# Shaping a nanobody to a helical surface of a bacterial STAS domain

The target, a bacterial STAS domain-containing protein, posed a problem of mixed chemistry. Its binding site lay mostly on helices, where phenylalanine, methionine and isoleucine side chains sat among amides and charges of both signs. A binder covering such a surface has to bury the hydrocarbon while leaving the polar groups either paired or within reach of water.

Target sequence: MEIKVYAENGRVPVTVMHVDGNIDSSTYQAFQSRAEELIEGGARYMLVDLTHTKFISSAGFRTLNVLFNKLRSLNPEANLSEEDIKKGISKGTYKSPHLKLLNLSDDVRGTFEMSGFDMFIETFKDMQTAIASF

Starting nanobody: QVQLVESGGGLVQAGGSLRLSCGASGTDIVLYVLGWYRQASGKQRELVASINHKGLTNYADSVKGRFTISRDNAKNTVYLQMNSLKPEDTAVYYCKANSILNWAVGEYWGQGTQVTVSS

Backbone model:
Amino acid sequence: MEIKVYAENGRVPVTVMHVDGNIDSSTYQAFQSRAEELIEGGARYMLVDLTHTKFISSAGFRTLNVLFNKLRSLNPEANLSEEDIKKGISKGTYKSPHLKLLNLSDDVRGTFEMSGFDMFIETFKDMQTAIASF
Amino acid sequence: QVQLVESGGGLVQAGGSLRLSCGASGTDIVLYVLGWYRQASGKQRELVASINHKGLTNYADSVKGRFTISRDNAKNTVYLQMNSLKPEDTAVYYCKANSILNWAVGEYWGQGTQVTVSS
Repeated sequence: MEIKVYAENGRVPVTVMHVDGNIDSSTYQAFQSRAEELIEGGARYMLVDLTHTKFISSAGFRTLNVLFNKLRSLNPEANLSEEDIKKGISKGTYKSPHLKLLNLSDDVRGTFEMSGFDMFIETFKDMQTAIASF
Repeated sequence: QVQLVESGGGLVQAGGSLRLSCGASGTDIVLYVLGWYRQASGKQRELVASINHKGLTNYADSVKGRFTISRDNAKNTVYLQMNSLKPEDTAVYYCKANSILNWAVGEYWGQGTQVTVSS
């Protein structure tokens, strides 16, 4: 698994993580460490490009959940209470402003929906649309 | 405090049926992924079935077509209908609930209920 990182400028600076390979039980720690390193370096808006990712394991999705919550905790000014976020998720009015995904394969999308992340993590099929959504 | 309590386990002959229930208290289960796991003596705990907040299900290959997971959000309960039971289904069955929002702080387990299938 290889990760390339890019900066893109939309309404805010977006850090793009292009993942080449699978995020599974053997690679999820490397993915998480790289993402956390970027957050420690100041990244606050992250797009994970999954164009060349065919599979994400349960451990990989747990890592995405960790990243969502870490980014949310560091940017409280967006700042719905936990109860308000849960209500927004239930109503379909809340989406993460900080973590978004690009180009999910059909297999990854199936597991993504099984996990419940589809309720609050936006996905895109176009880079420019994704960058503009932040 | 979120608590999960299983019921419905017991002794049954091969080919029989049981229905397990898992009642939740301390939260509603609407934004949870729910699952049944089992652990046979001397083996690792394994996923049997899961059901997400929208009702999408997943089953272990060994139980597919015989077991059905369902949820009733109004009763705050998840079920496992077990048909055509085999001796190899003998295990302690555990209910699990994971919050879709934060898996680290929203993971809960029941105490387990014994299912014994006699030949």

All structures and binding effects described here were computed, and only experiment could confirm them. Residues are numbered sequentially along each chain, without an antibody numbering scheme.

In the starting complex, the binder's CDR3 laid I100 against target G116, M119 and F120, L101 against F68, I85 and K86, and W103 against F61, R62, N65, S115 and F117. Its backbone hydrogen-bonded to target N65 and N69, while CDR2 lay along the stretch from E113 to M119. Each mutant was made from the working design, the best one up to that point, and compared with it.

## N52→L, N102→S and W103→M

Combining N52→L in CDR2 with N102→S and W103→M in CDR3 gave a mutant expected to be a weaker binder. N52 had hydrogen-bonded to the backbone of target E113, which a leucine side chain cannot do, and N102 had rested on target N69. Methionine also lacks the broad ring that W103 had spread over the target. Any of these changes may have mattered, but no reliable pose emerged to distinguish them.

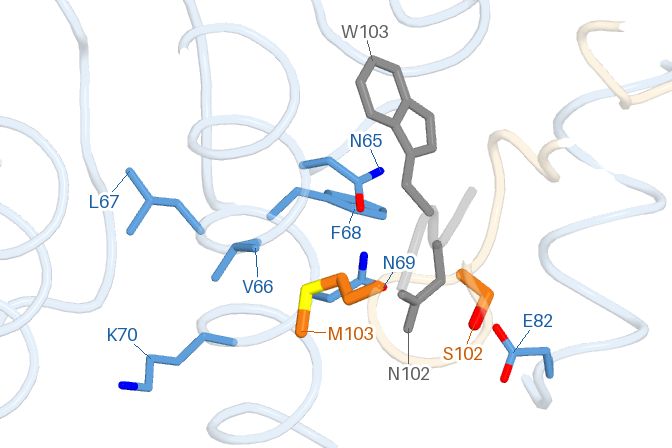
W103→M and N102→S overlaid on the earlier pose near target N65, F68 and N69, with old side chains gray, new ones orange and target residues blue. These views use one predicted model apiece and draw its polar contacts as dashes; only those that persist from model to model count as bonds in the text.

## I100→V, L101→I and W103→F

The conservative CDR3 mutations I100→V, L101→I and W103→F left the score about level and were not retained. V100 kept the partners of isoleucine, I101 met target F68, I89 and F120, and F103 moved to target R72, E82, I85 and K86. The backbone hydrogen bonds to target N65 and N69 passed from binder residue 101 to N102. The loop could apparently rearrange when its side chains kept their chemical character.

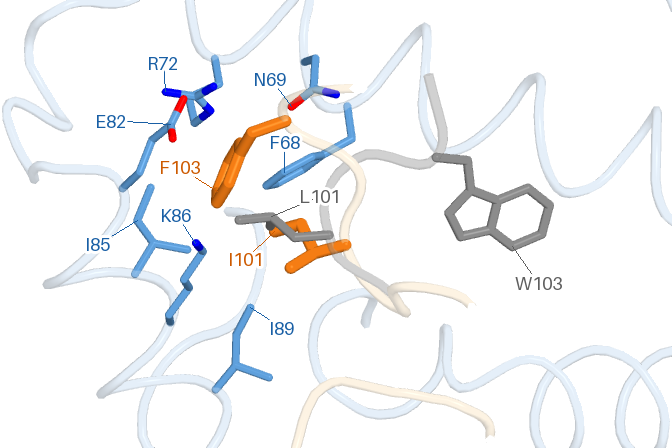
L101→I and W103→F beside target F68, R72, E82, I85, K86 and I89.

## I51→M, N52→L, N102→T and W103→D

With I51→M, N52→L, N102→T and W103→D, the nanobody was less likely to bind, by the model. I51 had only grazed target M114, whereas N52 and W103 had been well engaged. Placing a small, charged aspartate where tryptophan had met target F61 and F117 was a plausible cost, although the mutant could not be placed with confidence.

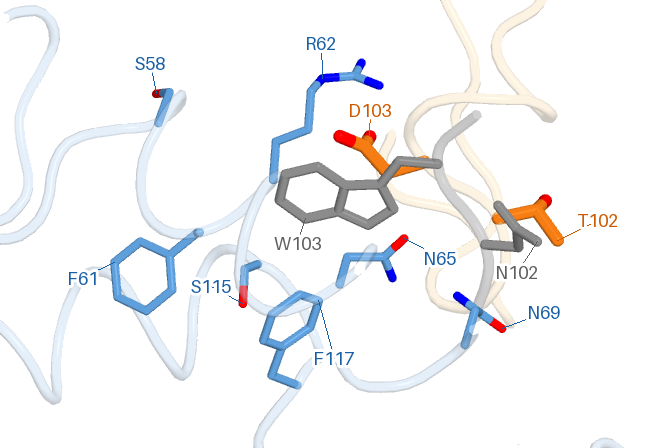
W103→D and N102→T superimposed on the earlier pose, with target F61, R62, N65, N69 and F117.

## I100→N

The single mutation I100→N made little difference to predicted binding and was set aside. Asparagine gave up the packing on target G116, M119 and F120, but hydrogen-bonded to the backbone of S115, touched F117 and reached N65 through its own backbone. The pose shifted, drawing binder L101 away from target F68. New polar contacts may have offset the lost hydrophobic ones.

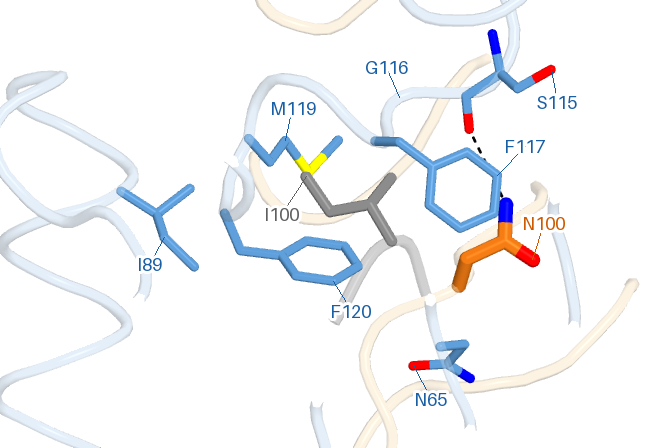
I100→N among target N65, S115, G116, F117, M119 and F120.

## N102→D

By the score, N102→D was roughly equivalent to the working design, which stayed as it was. Aspartate rested on target N69 just as asparagine had. The two are nearly identical in shape, and this CDR3 position seemed indifferent to the added charge.

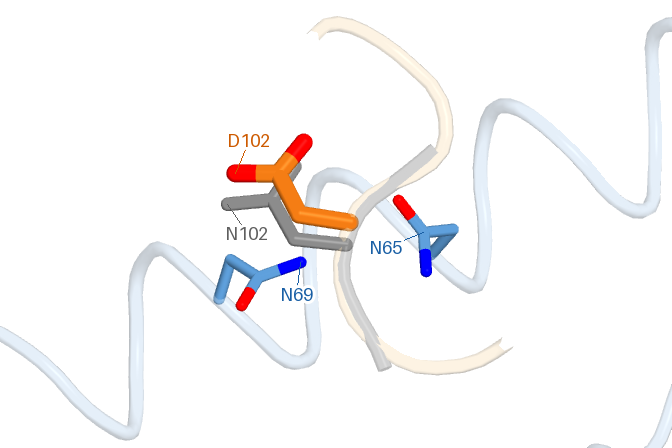
N102→D next to target N65 and N69.

## S50→Y, N52→S and I100→T

The mutant carrying S50→Y, N52→S and I100→T was inferior by the score. S50 had lain at the edge of target M114, where tyrosine may have been too bulky. Serine shortened the side chain that had reached target E113, and threonine offered less hydrocarbon to M119 and F120. Without a dependable pose, the cause remained open.

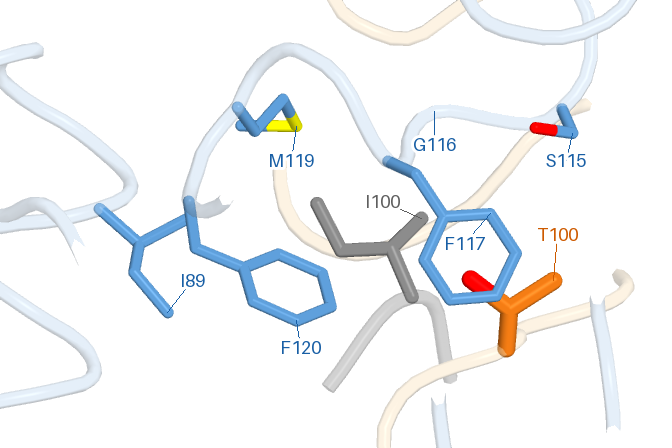
I100→T facing target G116, F117, M119 and F120.

## T57→W

After T57→W, the nanobody was about as likely to bind, by the model, and threonine was kept. This CDR2 residue had only brushed target M114, and tryptophan found no lasting partner. The large ring probably added no buried surface.

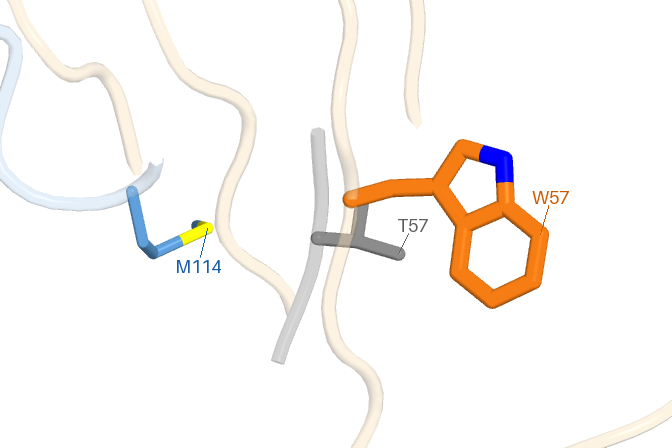
T57→W shown with target M114.

## V33→G, T57→V, L101→Q and W103→Q

Together, V33→G, T57→V, L101→Q and W103→Q were expected to give a much weaker binder. V33 and T57 had been marginal neighbours of target M114, but L101 and W103 had supplied much of the hydrophobic packing of CDR3. Glutamine is costly to bury without hydrogen-bond partners, making those two mutations the likelier causes, though the complex was too uncertain to inspect.

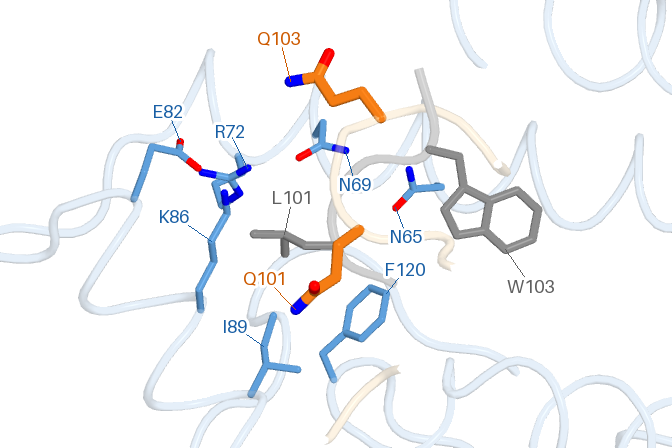
L101→Q and W103→Q with target N65, N69, K86, I89 and F120.

## K54→R

Predicted binding was essentially unchanged by K54→R, which was not adopted. The CDR2 lysine had formed a salt bridge with target D118, whereas arginine merely skimmed D118 and M119. The bridge may therefore have been worth little, as is common for ion pairs exposed to water.

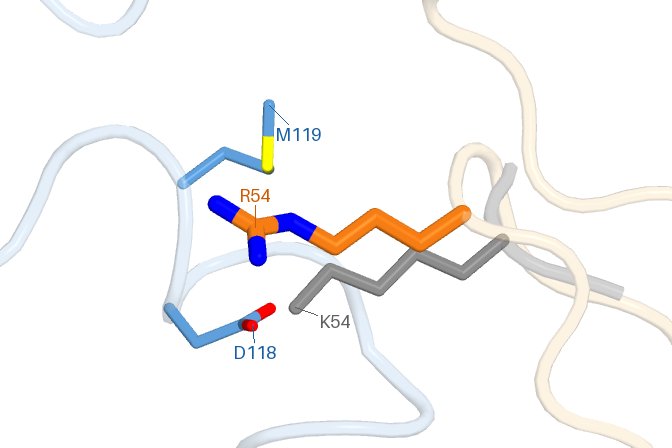
K54→R near target D118 and M119.

## I100→P

The I100→P mutant was expected to be a stronger binder and became the working design. Proline preserved the packing on target G116, M119 and F120, added F117, and made a backbone hydrogen bond to N65. Elsewhere, binder N102 lost its packing on target N69, and W103 its packing on F61. Because the proline ring restricts the backbone, it may have held CDR3 in a shape suited to this compact nonpolar patch.

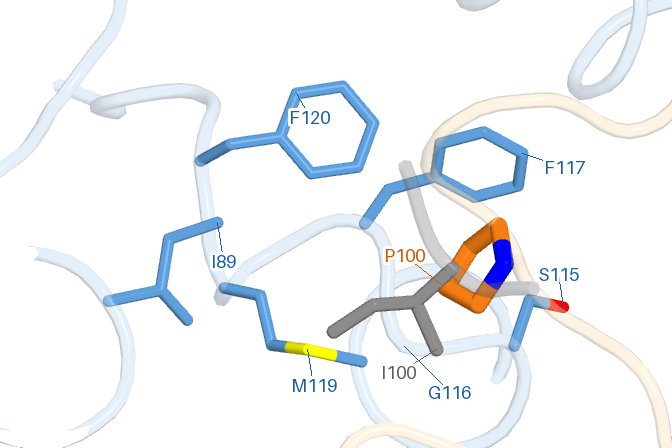
I100→P against target G116, F117, M119 and F120.

## V30→I, L34→M, L101→I and V105→N

The set V30→I, L34→M, L101→I and V105→N proved superior by the score, and all four were carried forward. In the proline-containing loop, L101 had packed against target I89 and F120; isoleucine did the same but lacked its backbone bond to N65. In CDR1, I30 lightly touched target M119 as well as S90, while neither M34 nor the CDR3 residue N105 made steady contact. Binder W103 gained target E82 and I85. These modest changes did not single out a responsible mutation.

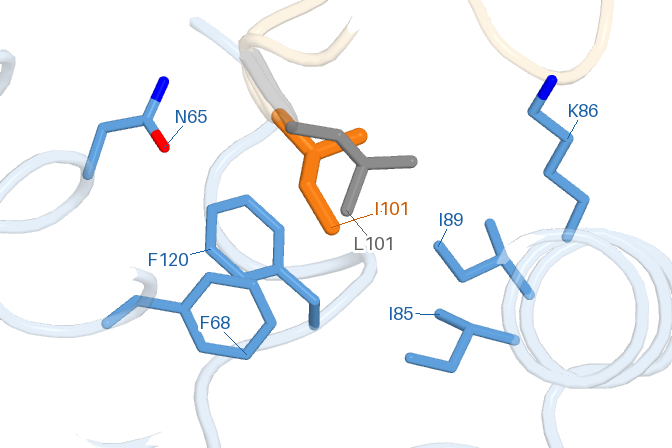
L101→I amid target N65, F68, I89 and F120.

## I30→V, N52→R, L56→F and T57→S

Introducing I30→V, N52→R, L56→F and T57→S made binding far less likely, by the model. Of the replaced residues, only N52 had been firmly engaged, with target E113 and M114. Arginine and phenylalanine together may have crowded CDR2 against that helix, but there was no trustworthy pose to test this reading.

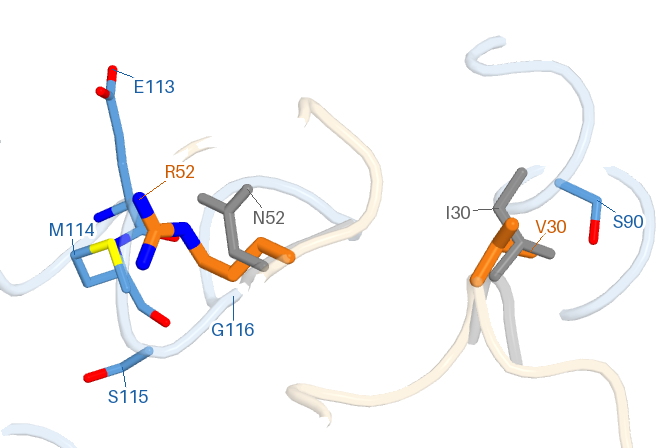
N52→R and I30→V laid onto the earlier pose, with target S90, E113 and M114.

## P100→Y

On its own, P100→Y was markedly inferior by the score. Tyrosine kept the backbone bond to target N65 and touched S115 and F117, but abandoned G116, M119 and F120. A new hydrogen bond from binder H53 to target D118 did not compensate. Since asparagine had earlier surrendered the same packing without penalty, the bulk of tyrosine and the loss of proline's constraint probably contributed.

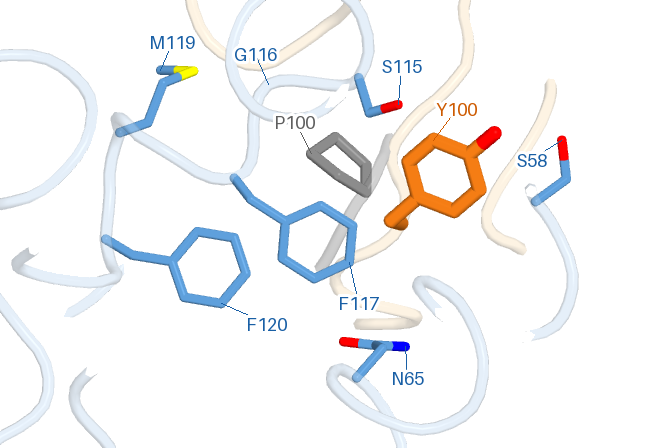
P100→Y alongside target N65, S115, F117, M119 and F120.

## L56→R, P100→N and I101→V

The mutant with L56→R, P100→N and I101→V was expected to be a far weaker binder. It put a charge near target E113 and M114, removed the proline, and trimmed the side chain that had met target I89 and F120. Asparagine had previously only matched isoleucine at position 100, so losing proline plausibly explained part of the decline. The new contacts could not be reliably modelled.

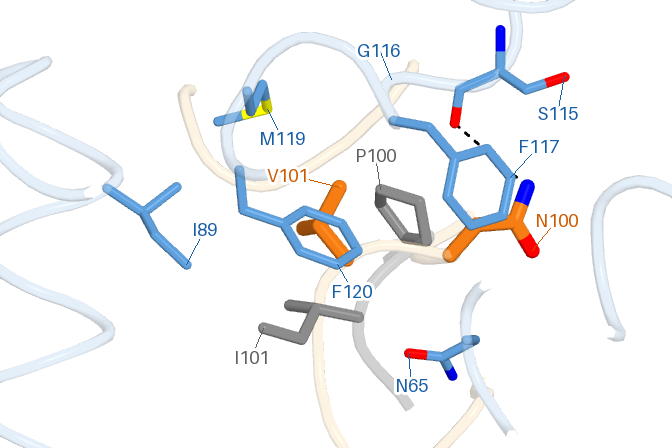
P100→N and I101→V with target N65, I89, M119 and F120.

## S50→T, L56→I and I101→L

Making S50→T, L56→I and I101→L left the nanobody much less likely to bind, by the model. Leucine still met target I89 and F120, and T50 and I56 remained peripheral. The larger changes were indirect: binder N52 switched its hydrogen bond from target E113 to D118, binder K54 approached the like-charged target K95, and binder L31 and V33 lost target I89 and S115, respectively. The two new β-branched side chains may have disturbed the seating of CDR2.

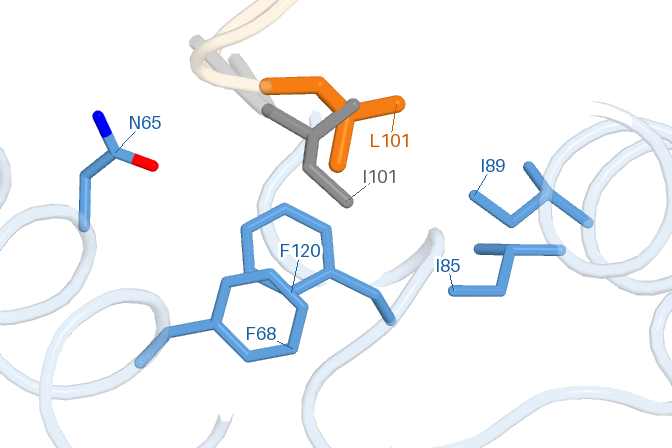
I101→L near target F68, I85, I89 and F120.

## L31→M, V33→W, L56→F and N102→D

The combination of L31→M, V33→W, L56→F and N102→D was greatly inferior by the score. In CDR1, L31 had lain against target K86 and I89, and V33 against S115, where tryptophan may not have fitted. N102 had bonded to target N65 through its backbone, and aspartate there had earlier been neutral. Added bulk was thus the likelier cause, although no convincing pose was obtained.

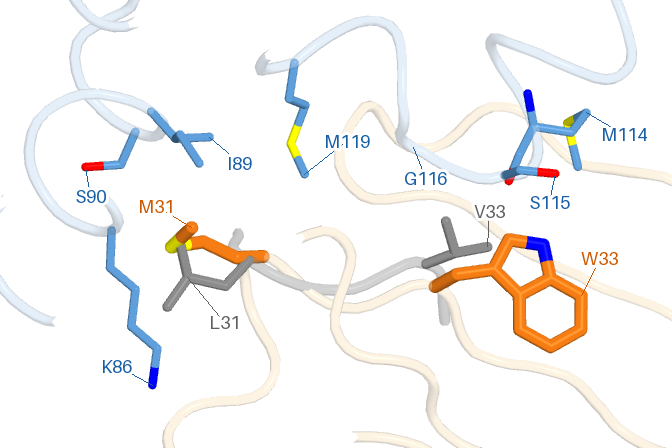
L31→M and V33→W with target K86, I89, M114 and S115.

## N52→S, N102→D and E107→Q

With N52→S, N102→D and E107→Q, the nanobody was more likely to bind, by the model, and all three were kept. Locally the changes looked unhelpful: S52 lost the hydrogen bond to target E113, and D102 lost the bond to N65 and sat near the like-charged E82. E107, originally paired with target R62, no longer had a steady partner, and neither did glutamine. Elsewhere, however, binder K54 gained a salt bridge to target E113, I101 a backbone bond to N65, and W103 packing on R62. These gains may have outweighed the local costs and some packing lost by binder V33, P100 and W103.

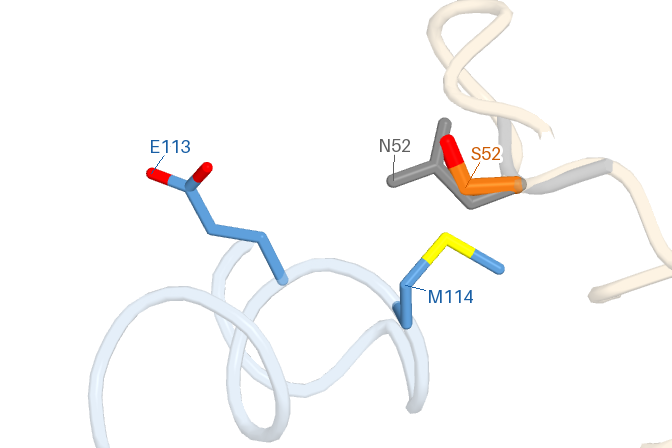
N52→S beside target E113 and M114.

## The resulting design and the preferences of the site

The best design carried V30→I, L34→M, N52→S, I100→P, L101→I, N102→D, V105→N and E107→Q. It was expected to be a much stronger binder than the starting nanobody, and its interface was predicted with confidence.

Final sequence: QVQLVESGGGLVQAGGSLRLSCGASGTDIILYVMGWYRQASGKQRELVASISHKGLTNYADSVKGRFTISRDNAKNTVYLQMNSLKPEDTAVYYCKANSPIDWANGQYWGQGTQVTVSS

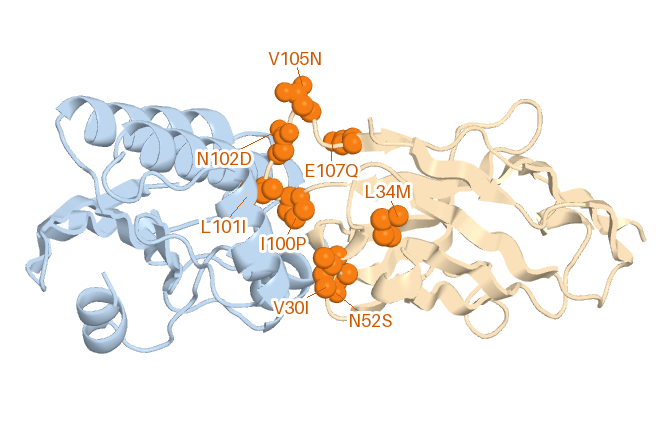
The whole final complex, with the target pale blue, the binder pale orange and the side chains that differ from the start as orange spheres.

The predictions favored an interface carried by binder positions 100, 101 and 103, with the CDR3 backbone satisfying target N65 and N69. Proline at 100, against target G116, M119 and F120, was the only improvement traced to a single mutation. Position 101 suited isoleucine or leucine against target I89 and F120. Position 103 suited an aromatic ring, with tryptophan finally lying on target R62, N65 and F117. Around this core, binder L31 covered target K86 and I89, H53 met M119, L56 and N58 met E113 and M114, and a positive K54 bridged E113 and D118.

The predictions disfavored tyrosine at 100. On the less direct evidence of combined mutations, they also argued against glutamine at 101, nonaromatic residues at 103, and added bulk at 33, 50, 52 and 56, where the binder ran close to target E113, M114 and S115.